Client: The target is methylmalonyl-CoA epimerase: MTFGPITLDHIGVAAPLLDTAAPFWTLLGLVQGDHDERVEDQGVVTRFFATNDQGTRPPARIELLEPTGPDTPIGRFLERRGPGVQQVCFRVGDLDGLIRHLMENGVRMIDETPRQGAGGMRIAFVHPKSTGGVLVELASPGHGA

The starting minibinder is: SRRERLLRSIKFLLAAFIYERELDGKEYSEEEFKEYIFDLLKKRGYSDEEIEEVYEEFKRMLR

This is the structural model for those sequences.
Amino acid sequence: MTFGPITLDHIGVAAPLLDTAAPFWTLLGLVQGDHDERVEDQGVVTRFFATNDQGTRPPARIELLEPTGPDTPIGRFLERRGPGVQQVCFRVGDLDGLIRHLMENGVRMIDETPRQGAGGMRIAFVHPKSTGGVLVELASPGHGA
Amino acid sequence: SRRERLLRSIKFLLAAFIYERELDGKEYSEEEFKEYIFDLLKKRGYSDEEIEEVYEEFKRMLR
């Protein structure tokens, strides 16, 4: 069974401060993105570091996640677990087909019917009980995005 | 749009909330989640009416 290509989009890594966490990733050879993105609704500031994989487009990335306060999702993660990998995201060609397949095979989804906004990325999350304790995000890229 | 951005954010917030509960061996509670996101999103300047409307749409998407 196939649902189009499945590629690694990014790994989200929680850190107290972007500037303190960032040097390792640049020393490793990843390409730091042009600017940080503050996503107020989610209580996070993010910075991307792209791999230089010439075969995958767009390349897989590390996403550093700094909380805007302690009472935010990433702030709570840091309090409970300390810095570390918070999520793994895969891009999926046929997101609807894959979700149906996963559910038919007993995989629990956090949300079962992803919606796409105007020109936006469609997103669904797999319940951690089905992944061995990893928060897994599945995304379907929009056209030309 | 503002509405689509809020829906996407609520999805992320739910995923993070469930993950946090799972790390503690706790079950998801819709009432606790609703209280959490209302508190968080009101601090970001959304009105109660905006959050309630979008939250109810989000709940229908969980089917």

Consultant: However plausible, the structures and binding effects here are all computed, not measured.

Client: The binder's Leu62, in its tail, rests against the target's Asp111. Tell me if L62K compromises binding.

Consultant: No, predicted binding is intact. Lys62 only grazes the target's Ile110 and Glu112, so the leucine contact seems dispensable. The starting design remains the current lead.

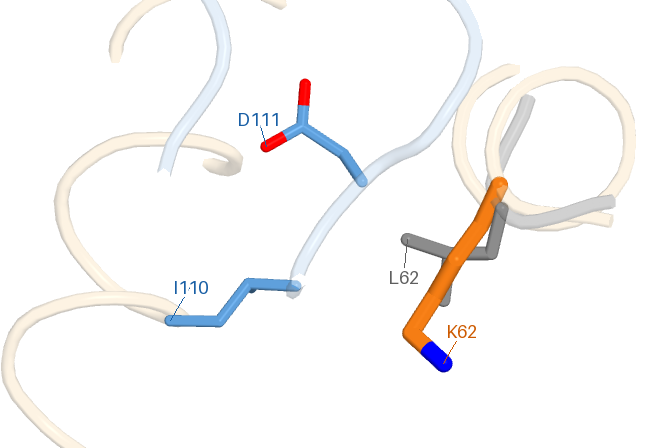
L62K near Ile110 and Asp111, with the old side chain gray, the new one orange and target residues blue. Here and below, any dashes link polar atoms that lie close in one sampled model; the text follows the consensus of the predictions, so the two can differ.

Client: In the binder, Ser9 in helix 1 hydrogen-bonds to the target's Asp41, and Arg44 in helix 2 to its Glu40 backbone. Is S9K with R44K bad news for binding?

Consultant: Yes, the prediction is worse. The variant cannot be placed reliably, so I can only suspect that those hydrogen bonds suffer.

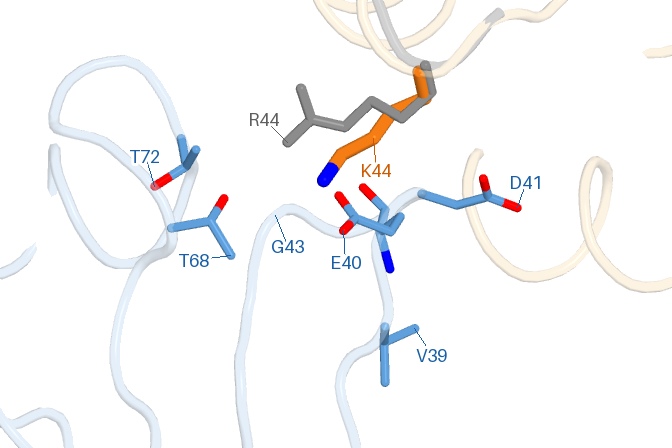
R44K laid onto the earlier pose, near the target's Glu40 and Asp41.

Client: In helix 1, Lys11 forms a salt bridge with the target's Asp111 and bonds to its Ile123 backbone, while Ile18 meets its Ile110 and His127. Would K11N with I18F hurt the binder's grip?

Consultant: Yes, it is predicted to weaken binding, and no dependable pose emerges. Lost charge or added bulk could be responsible.

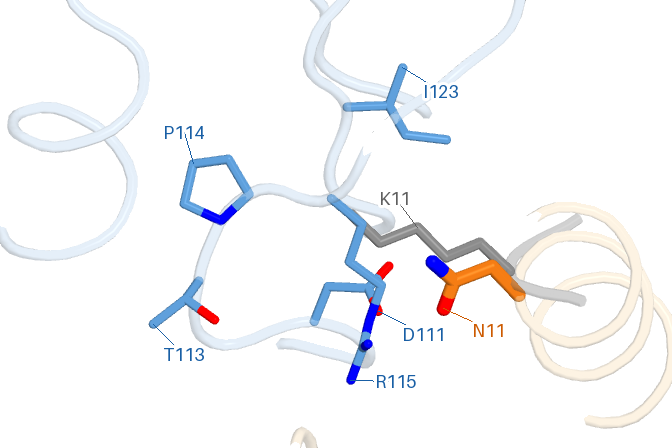
K11N beside the target's Asp111 and Ile123.

Client: Leu6 in helix 1 brushes the target's Asp41, and the binder's terminal Arg63 skims target Glu112 and Thr113. Say whether L6Q with R63M hurts or helps.

Consultant: Neither, by the predictions. Gln6 keeps the faint contact and Met63 has no stable partner, suggesting both positions are peripheral.

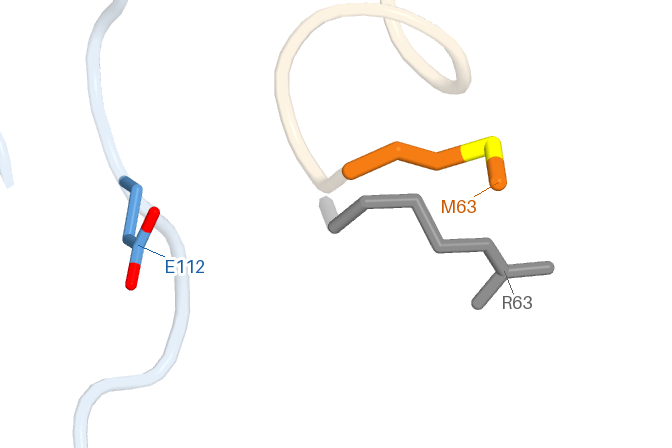
R63M near the target's Glu112.

Client: Tyr19 in helix 1 lies against the target's Phe77, Pro128 and Leu135. Met61 in the binder's tail touches target Arg115, and its backbone bonds to Thr113. What would you expect from Y19N with M61G?

Consultant: Expect stronger binding, probably; this becomes the current lead. Asn19 still touches Leu135 and Gly61 bonds to Thr113, backbone to backbone. The binder's Ala15 now reaches Leu135 too, while its Glu20 and Leu23 engage target Arg80. A smaller residue 19 may let the helix settle closer, though neither change is isolated.

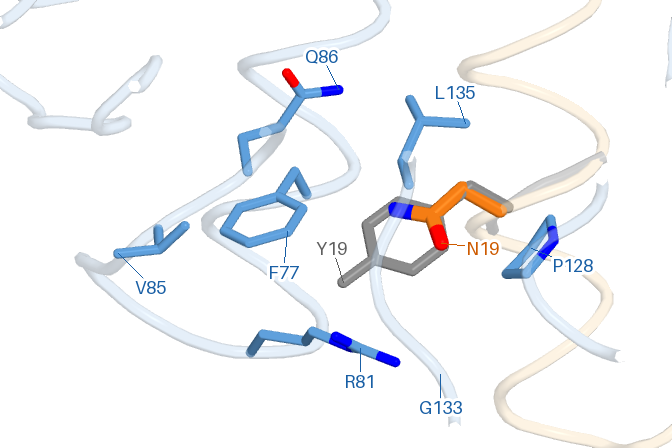
Y19N among the target's Phe77, Pro128 and Leu135.

Client: The binder's loop residue Glu27 forms a salt bridge with target Arg108. Tell me if E27F compromises binding.

Consultant: Yes, predicted binding is severely compromised, with no trustworthy pose. Phenylalanine cannot replace the negative charge, so that pairing is probably an anchor.

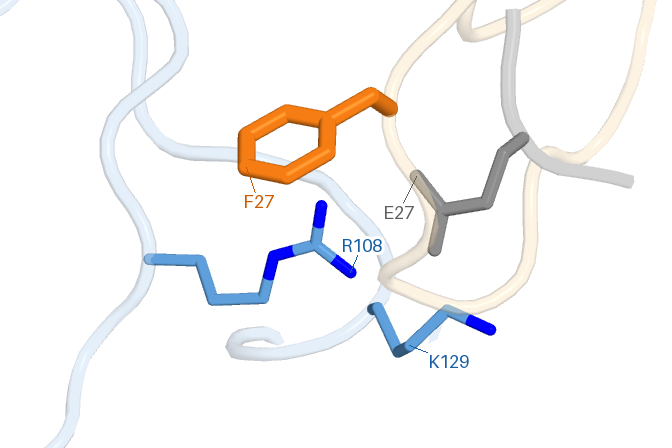
E27F laid onto the earlier pose, near the target's Arg108 and Lys129.

Client: Is K11V with E27W bad news? Those binder residues currently pair with the target's Asp111 and Arg108, respectively.

Consultant: Yes, modelled binding is weaker. Val11 touches the target's Arg115 and Phe125, but Trp27 finds no lasting contact. The new packing apparently cannot repay the lost salt bridges.

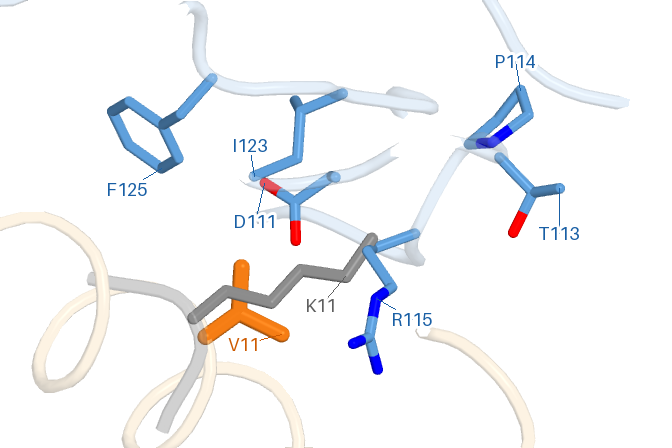
K11V among the target's Asp111, Arg115 and Phe125.

Client: In helix 1, Leu13 leans on the target's Pro73 and Asp24 pairs with its Arg80. Would L13V with D24K hurt the grip?

Consultant: Yes, it is expected to loosen. Val13 loses its contact, and Lys24 puts a positive charge beside Arg80. The binder shifts, and its Lys11 loses the bonds to target Asp111 and Ile123. Repulsion and shorter reach may both contribute.

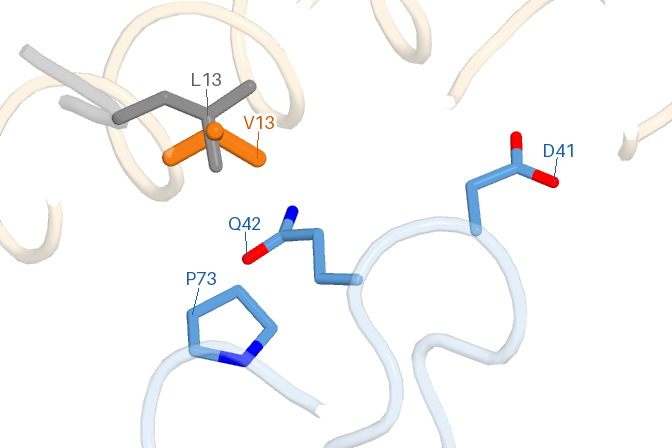
L13V near the target's Pro73.

Client: Leu23 in helix 1 lies along the target's Arg80 and Arg81. Say whether L23Q hurts or helps.

Consultant: Neither; predicted binding is about the same, and the current lead stands. Gln23 keeps the contact with Arg81, so this position seems to tolerate a polar side chain.

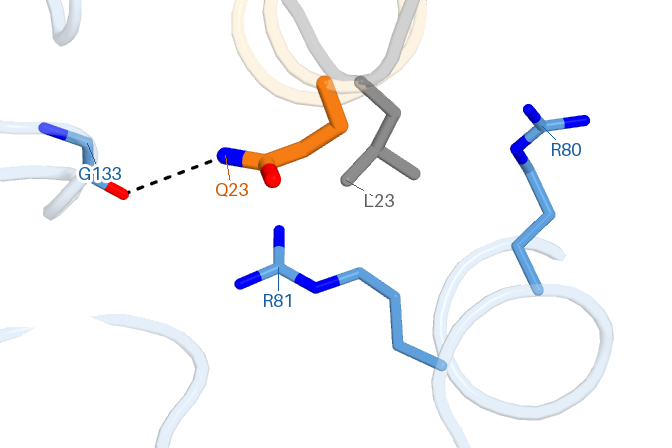
L23Q beside the target's Arg80 and Arg81.

Client: In helix 1, Arg8 grazes the target's Met121 and Ile123, and Asp24 pairs with its Arg80. What would you expect from R8Y with D24Y?

Consultant: Expect weaker binding, likely. Tyr8 sits against Ile123 and Tyr24 against Arg80, which loses contact with the binder's Leu23. A ring may be a poor substitute for the salt bridge.

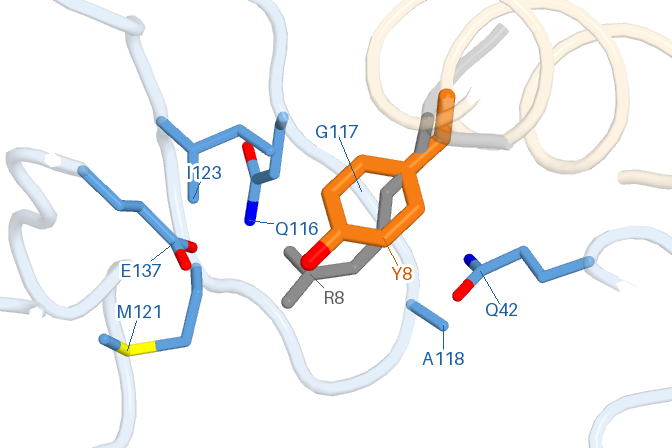
R8Y near the target's Met121 and Ile123.

Client: Also in helix 1, Arg5 lightly touches the target's Asp41, and Leu14 rests on its Ile110. Tell me if R5H with L14P compromises binding.

Consultant: Yes, predicted binding is much weaker. There is no reliable pose to inspect, but proline lacks the backbone hydrogen a helix needs and likely distorts this one.

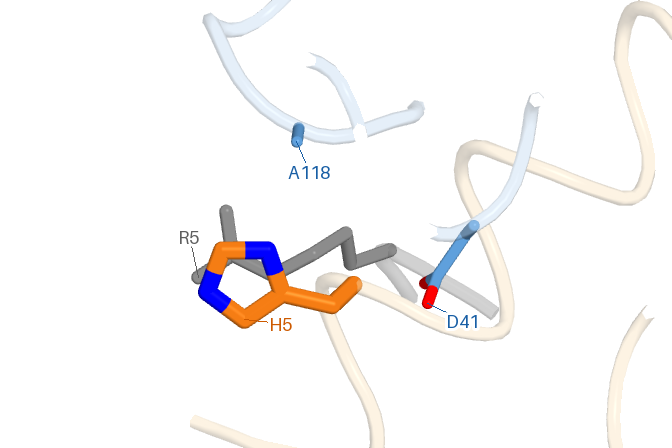
R5H laid onto the earlier pose, near the target's Asp41 and Ala118.

Client: The binder's Arg8 has only its glancing contacts, and Leu41 in helix 2 meets the target's Asp41. Is R8E with L41A bad news?

Consultant: Yes, computed binding weakens. Glu8 touches the target's Gly117, while Ala41 makes no steady contact. Lost packing, or an added acid near target Glu137, could explain it.

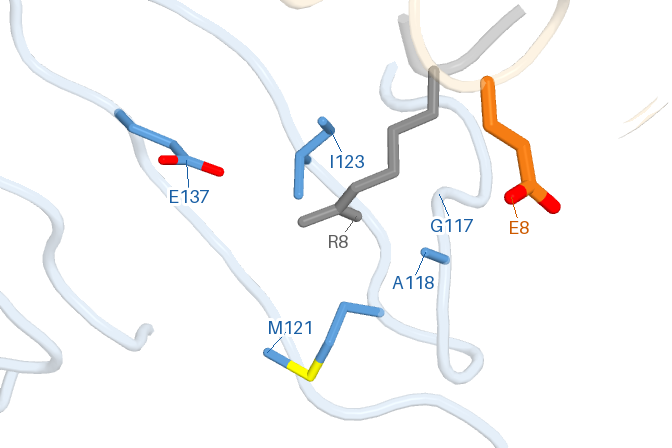
R8E near the target's Gly117 and Glu137.

Client: The binder's Lys11 still bonds to target Asp111 and the Ile123 backbone. Would K11H hurt the grip?

Consultant: No, it is predicted to improve it, and this becomes the current lead. His11 hydrogen-bonds to Asp111 and nestles against the target's Arg115, Ile123 and Phe125. Its ring seems to provide both polar bonding and broad packing, a combination neither valine nor asparagine offers.

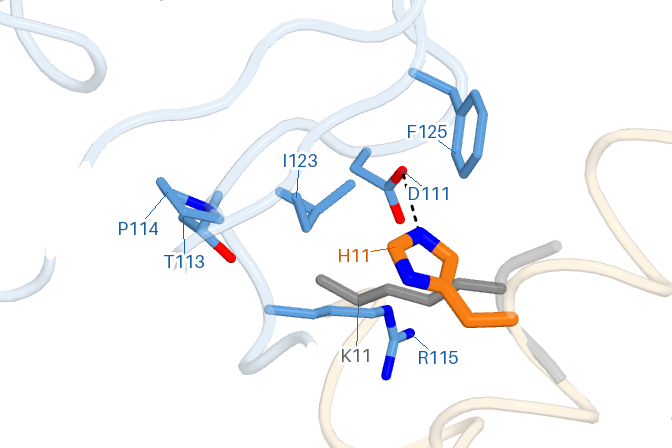
K11H among the target's Asp111, Arg115, Ile123 and Phe125.

Client: Glu22 in helix 1 touches the target's Pro128 and forms a salt bridge with its Lys129. Leu40 in helix 2 hardly reaches target Asp41 and Asp71. Say whether E22Y with L40F hurts or helps.

Consultant: It helps predicted binding greatly, making this the current lead. Tyr22 covers the target's Pro128, Lys129 and Gly133, and Phe40 meets its Gln42 and Pro73. The pose shifts, bringing the binder's Leu7 onto target Gly117 and Ala118. Both rings plausibly fill open space, but their contributions cannot be separated.

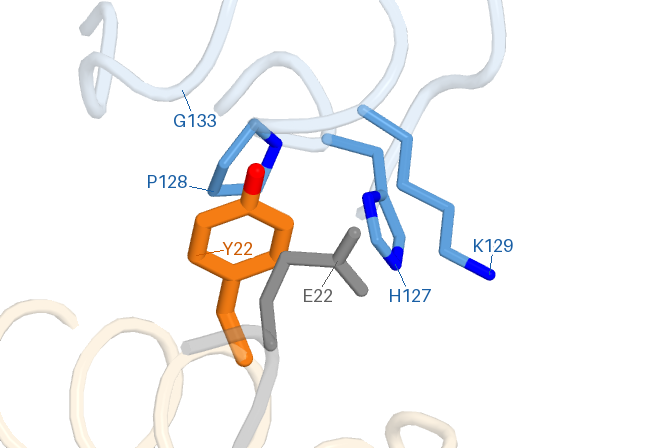
E22Y beside the target's Pro128, Lys129 and Gly133.

Client: The binder's Arg8 now touches target Ala118, and Tyr22 holds that Pro128 patch. What would you expect from R8W with Y22L?

Consultant: Expect weaker binding, probably. Trp8 adds contacts with the target's Glu37, Val39 and Gln42, but Leu22 retains only Pro128. Losing tyrosine's broad face may outweigh those gains, or position 8 may prefer arginine.

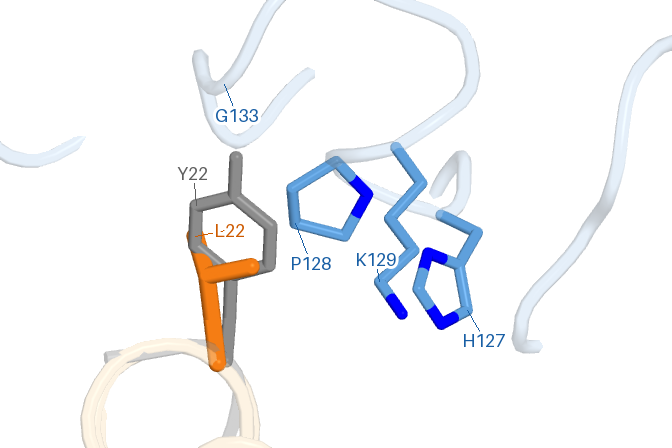
Y22L beside the target's Pro128, Lys129 and Gly133.

Client: Glu30 in helix 2 forms a salt bridge with the target's Arg115. Tell me if E30Q compromises binding.

Consultant: Yes, computed binding is compromised. Gln30 scarcely contacts Arg115. Since glutamine is nearly the same size, the charge appears to be what matters.

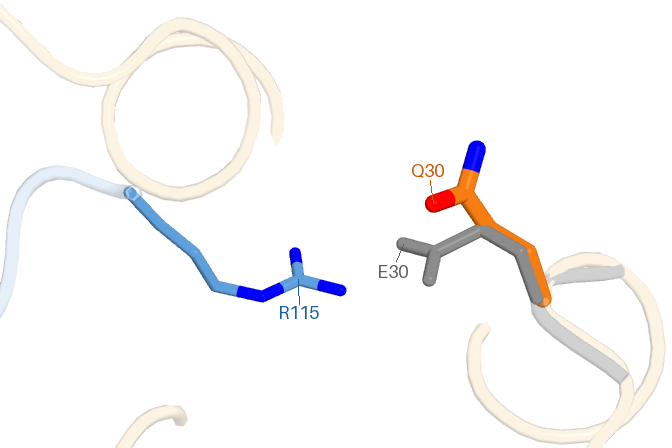
E30Q beside the target's Arg115.

Client: Ala16 in helix 1 faces the target's Pro73, and the binder's loop residue Tyr46 hydrogen-bonds to target Asp41. Is A16K with Y46F bad news?

Consultant: Yes, predicted binding suffers. Lys16 lies against the target's Pro73 and Ile74, while Phe46 touches Asp41 without the hydrogen bond. A charge on a nonpolar patch and a missing hydroxyl are both plausible costs.

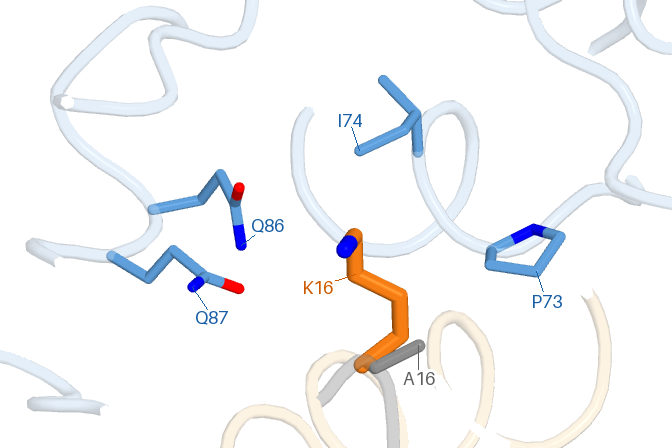
A16K near the target's Pro73 and Ile74.

Client: The binder's loop residue Tyr28 touches target Ile110 and hydrogen-bonds to Arg115, the partner of binder Glu30. Would Y28T with E30Y hurt the grip?

Consultant: Yes, modelled binding falls. Thr28 keeps only Ile110, and Tyr30 hydrogen-bonds to the target's Asp111 and Arg115. These bonds probably cannot replace the original hold on the arginine.

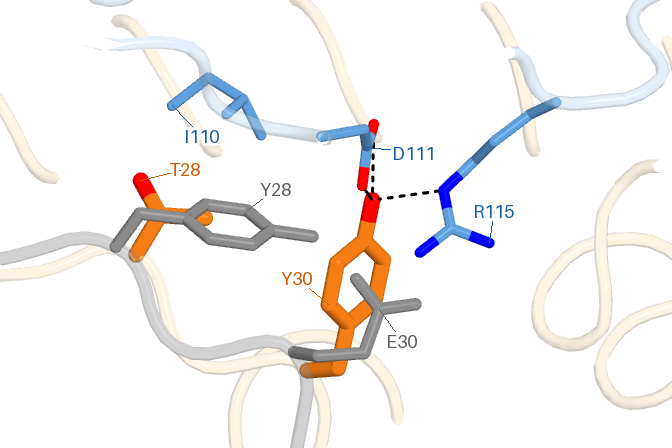
E30Y and Y28T near the target's Ile110, Asp111 and Arg115.

Client: Which design comes out best overall?

Consultant: The one carrying Y19N, M61G, K11H, E22Y and L40F, predicted to bind far better than the start: SRRERLLRSIHFLLAAFINERYLDGKEYSEEEFKEYIFDFLKKRGYSDEEIEEVYEEFKRGLR

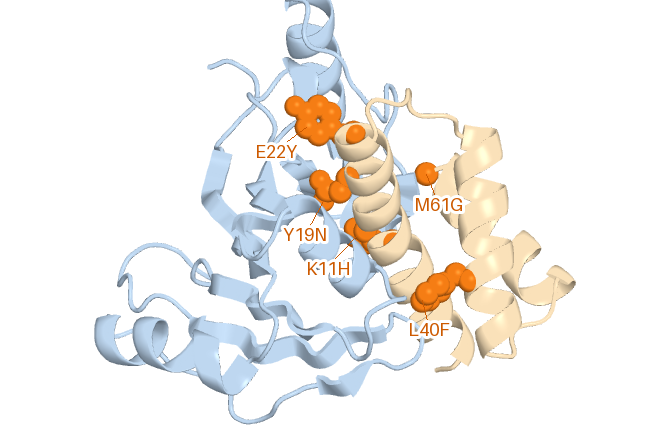
The final complex, with the target pale blue, the binder pale orange and side chains that differ from the start as orange spheres.

Client: What does this target want from a binder?

Consultant: The predictions favor a nonpolar face on helix 1: Phe12 and a small Ala16 against the target's Pro73, and Leu14, Ala15 and Ile18 against its Phe125. Compact polar residues fit within that face. In the final model, His11 hydrogen-bonds to the target's Glu137 and Ala118 backbone instead of Asp111, and Asn19 to its Gln86 backbone. Aromatic rings at binder positions 22 and 40 are favored as a pair.

Around that core, the predictions favor acids facing the target's arginines: Glu20 to Arg76, Asp24 to Arg80, Glu27 to Arg108 and Glu30 to Arg115, with single changes supporting the last two. They disfavor removing those charges and, judging from paired changes, putting proline in helix 1 or lysine at 16 or 24, replacing Arg8, or giving up the hydrogen bonds of Tyr28 and Tyr46. The binder's tail appears tolerant.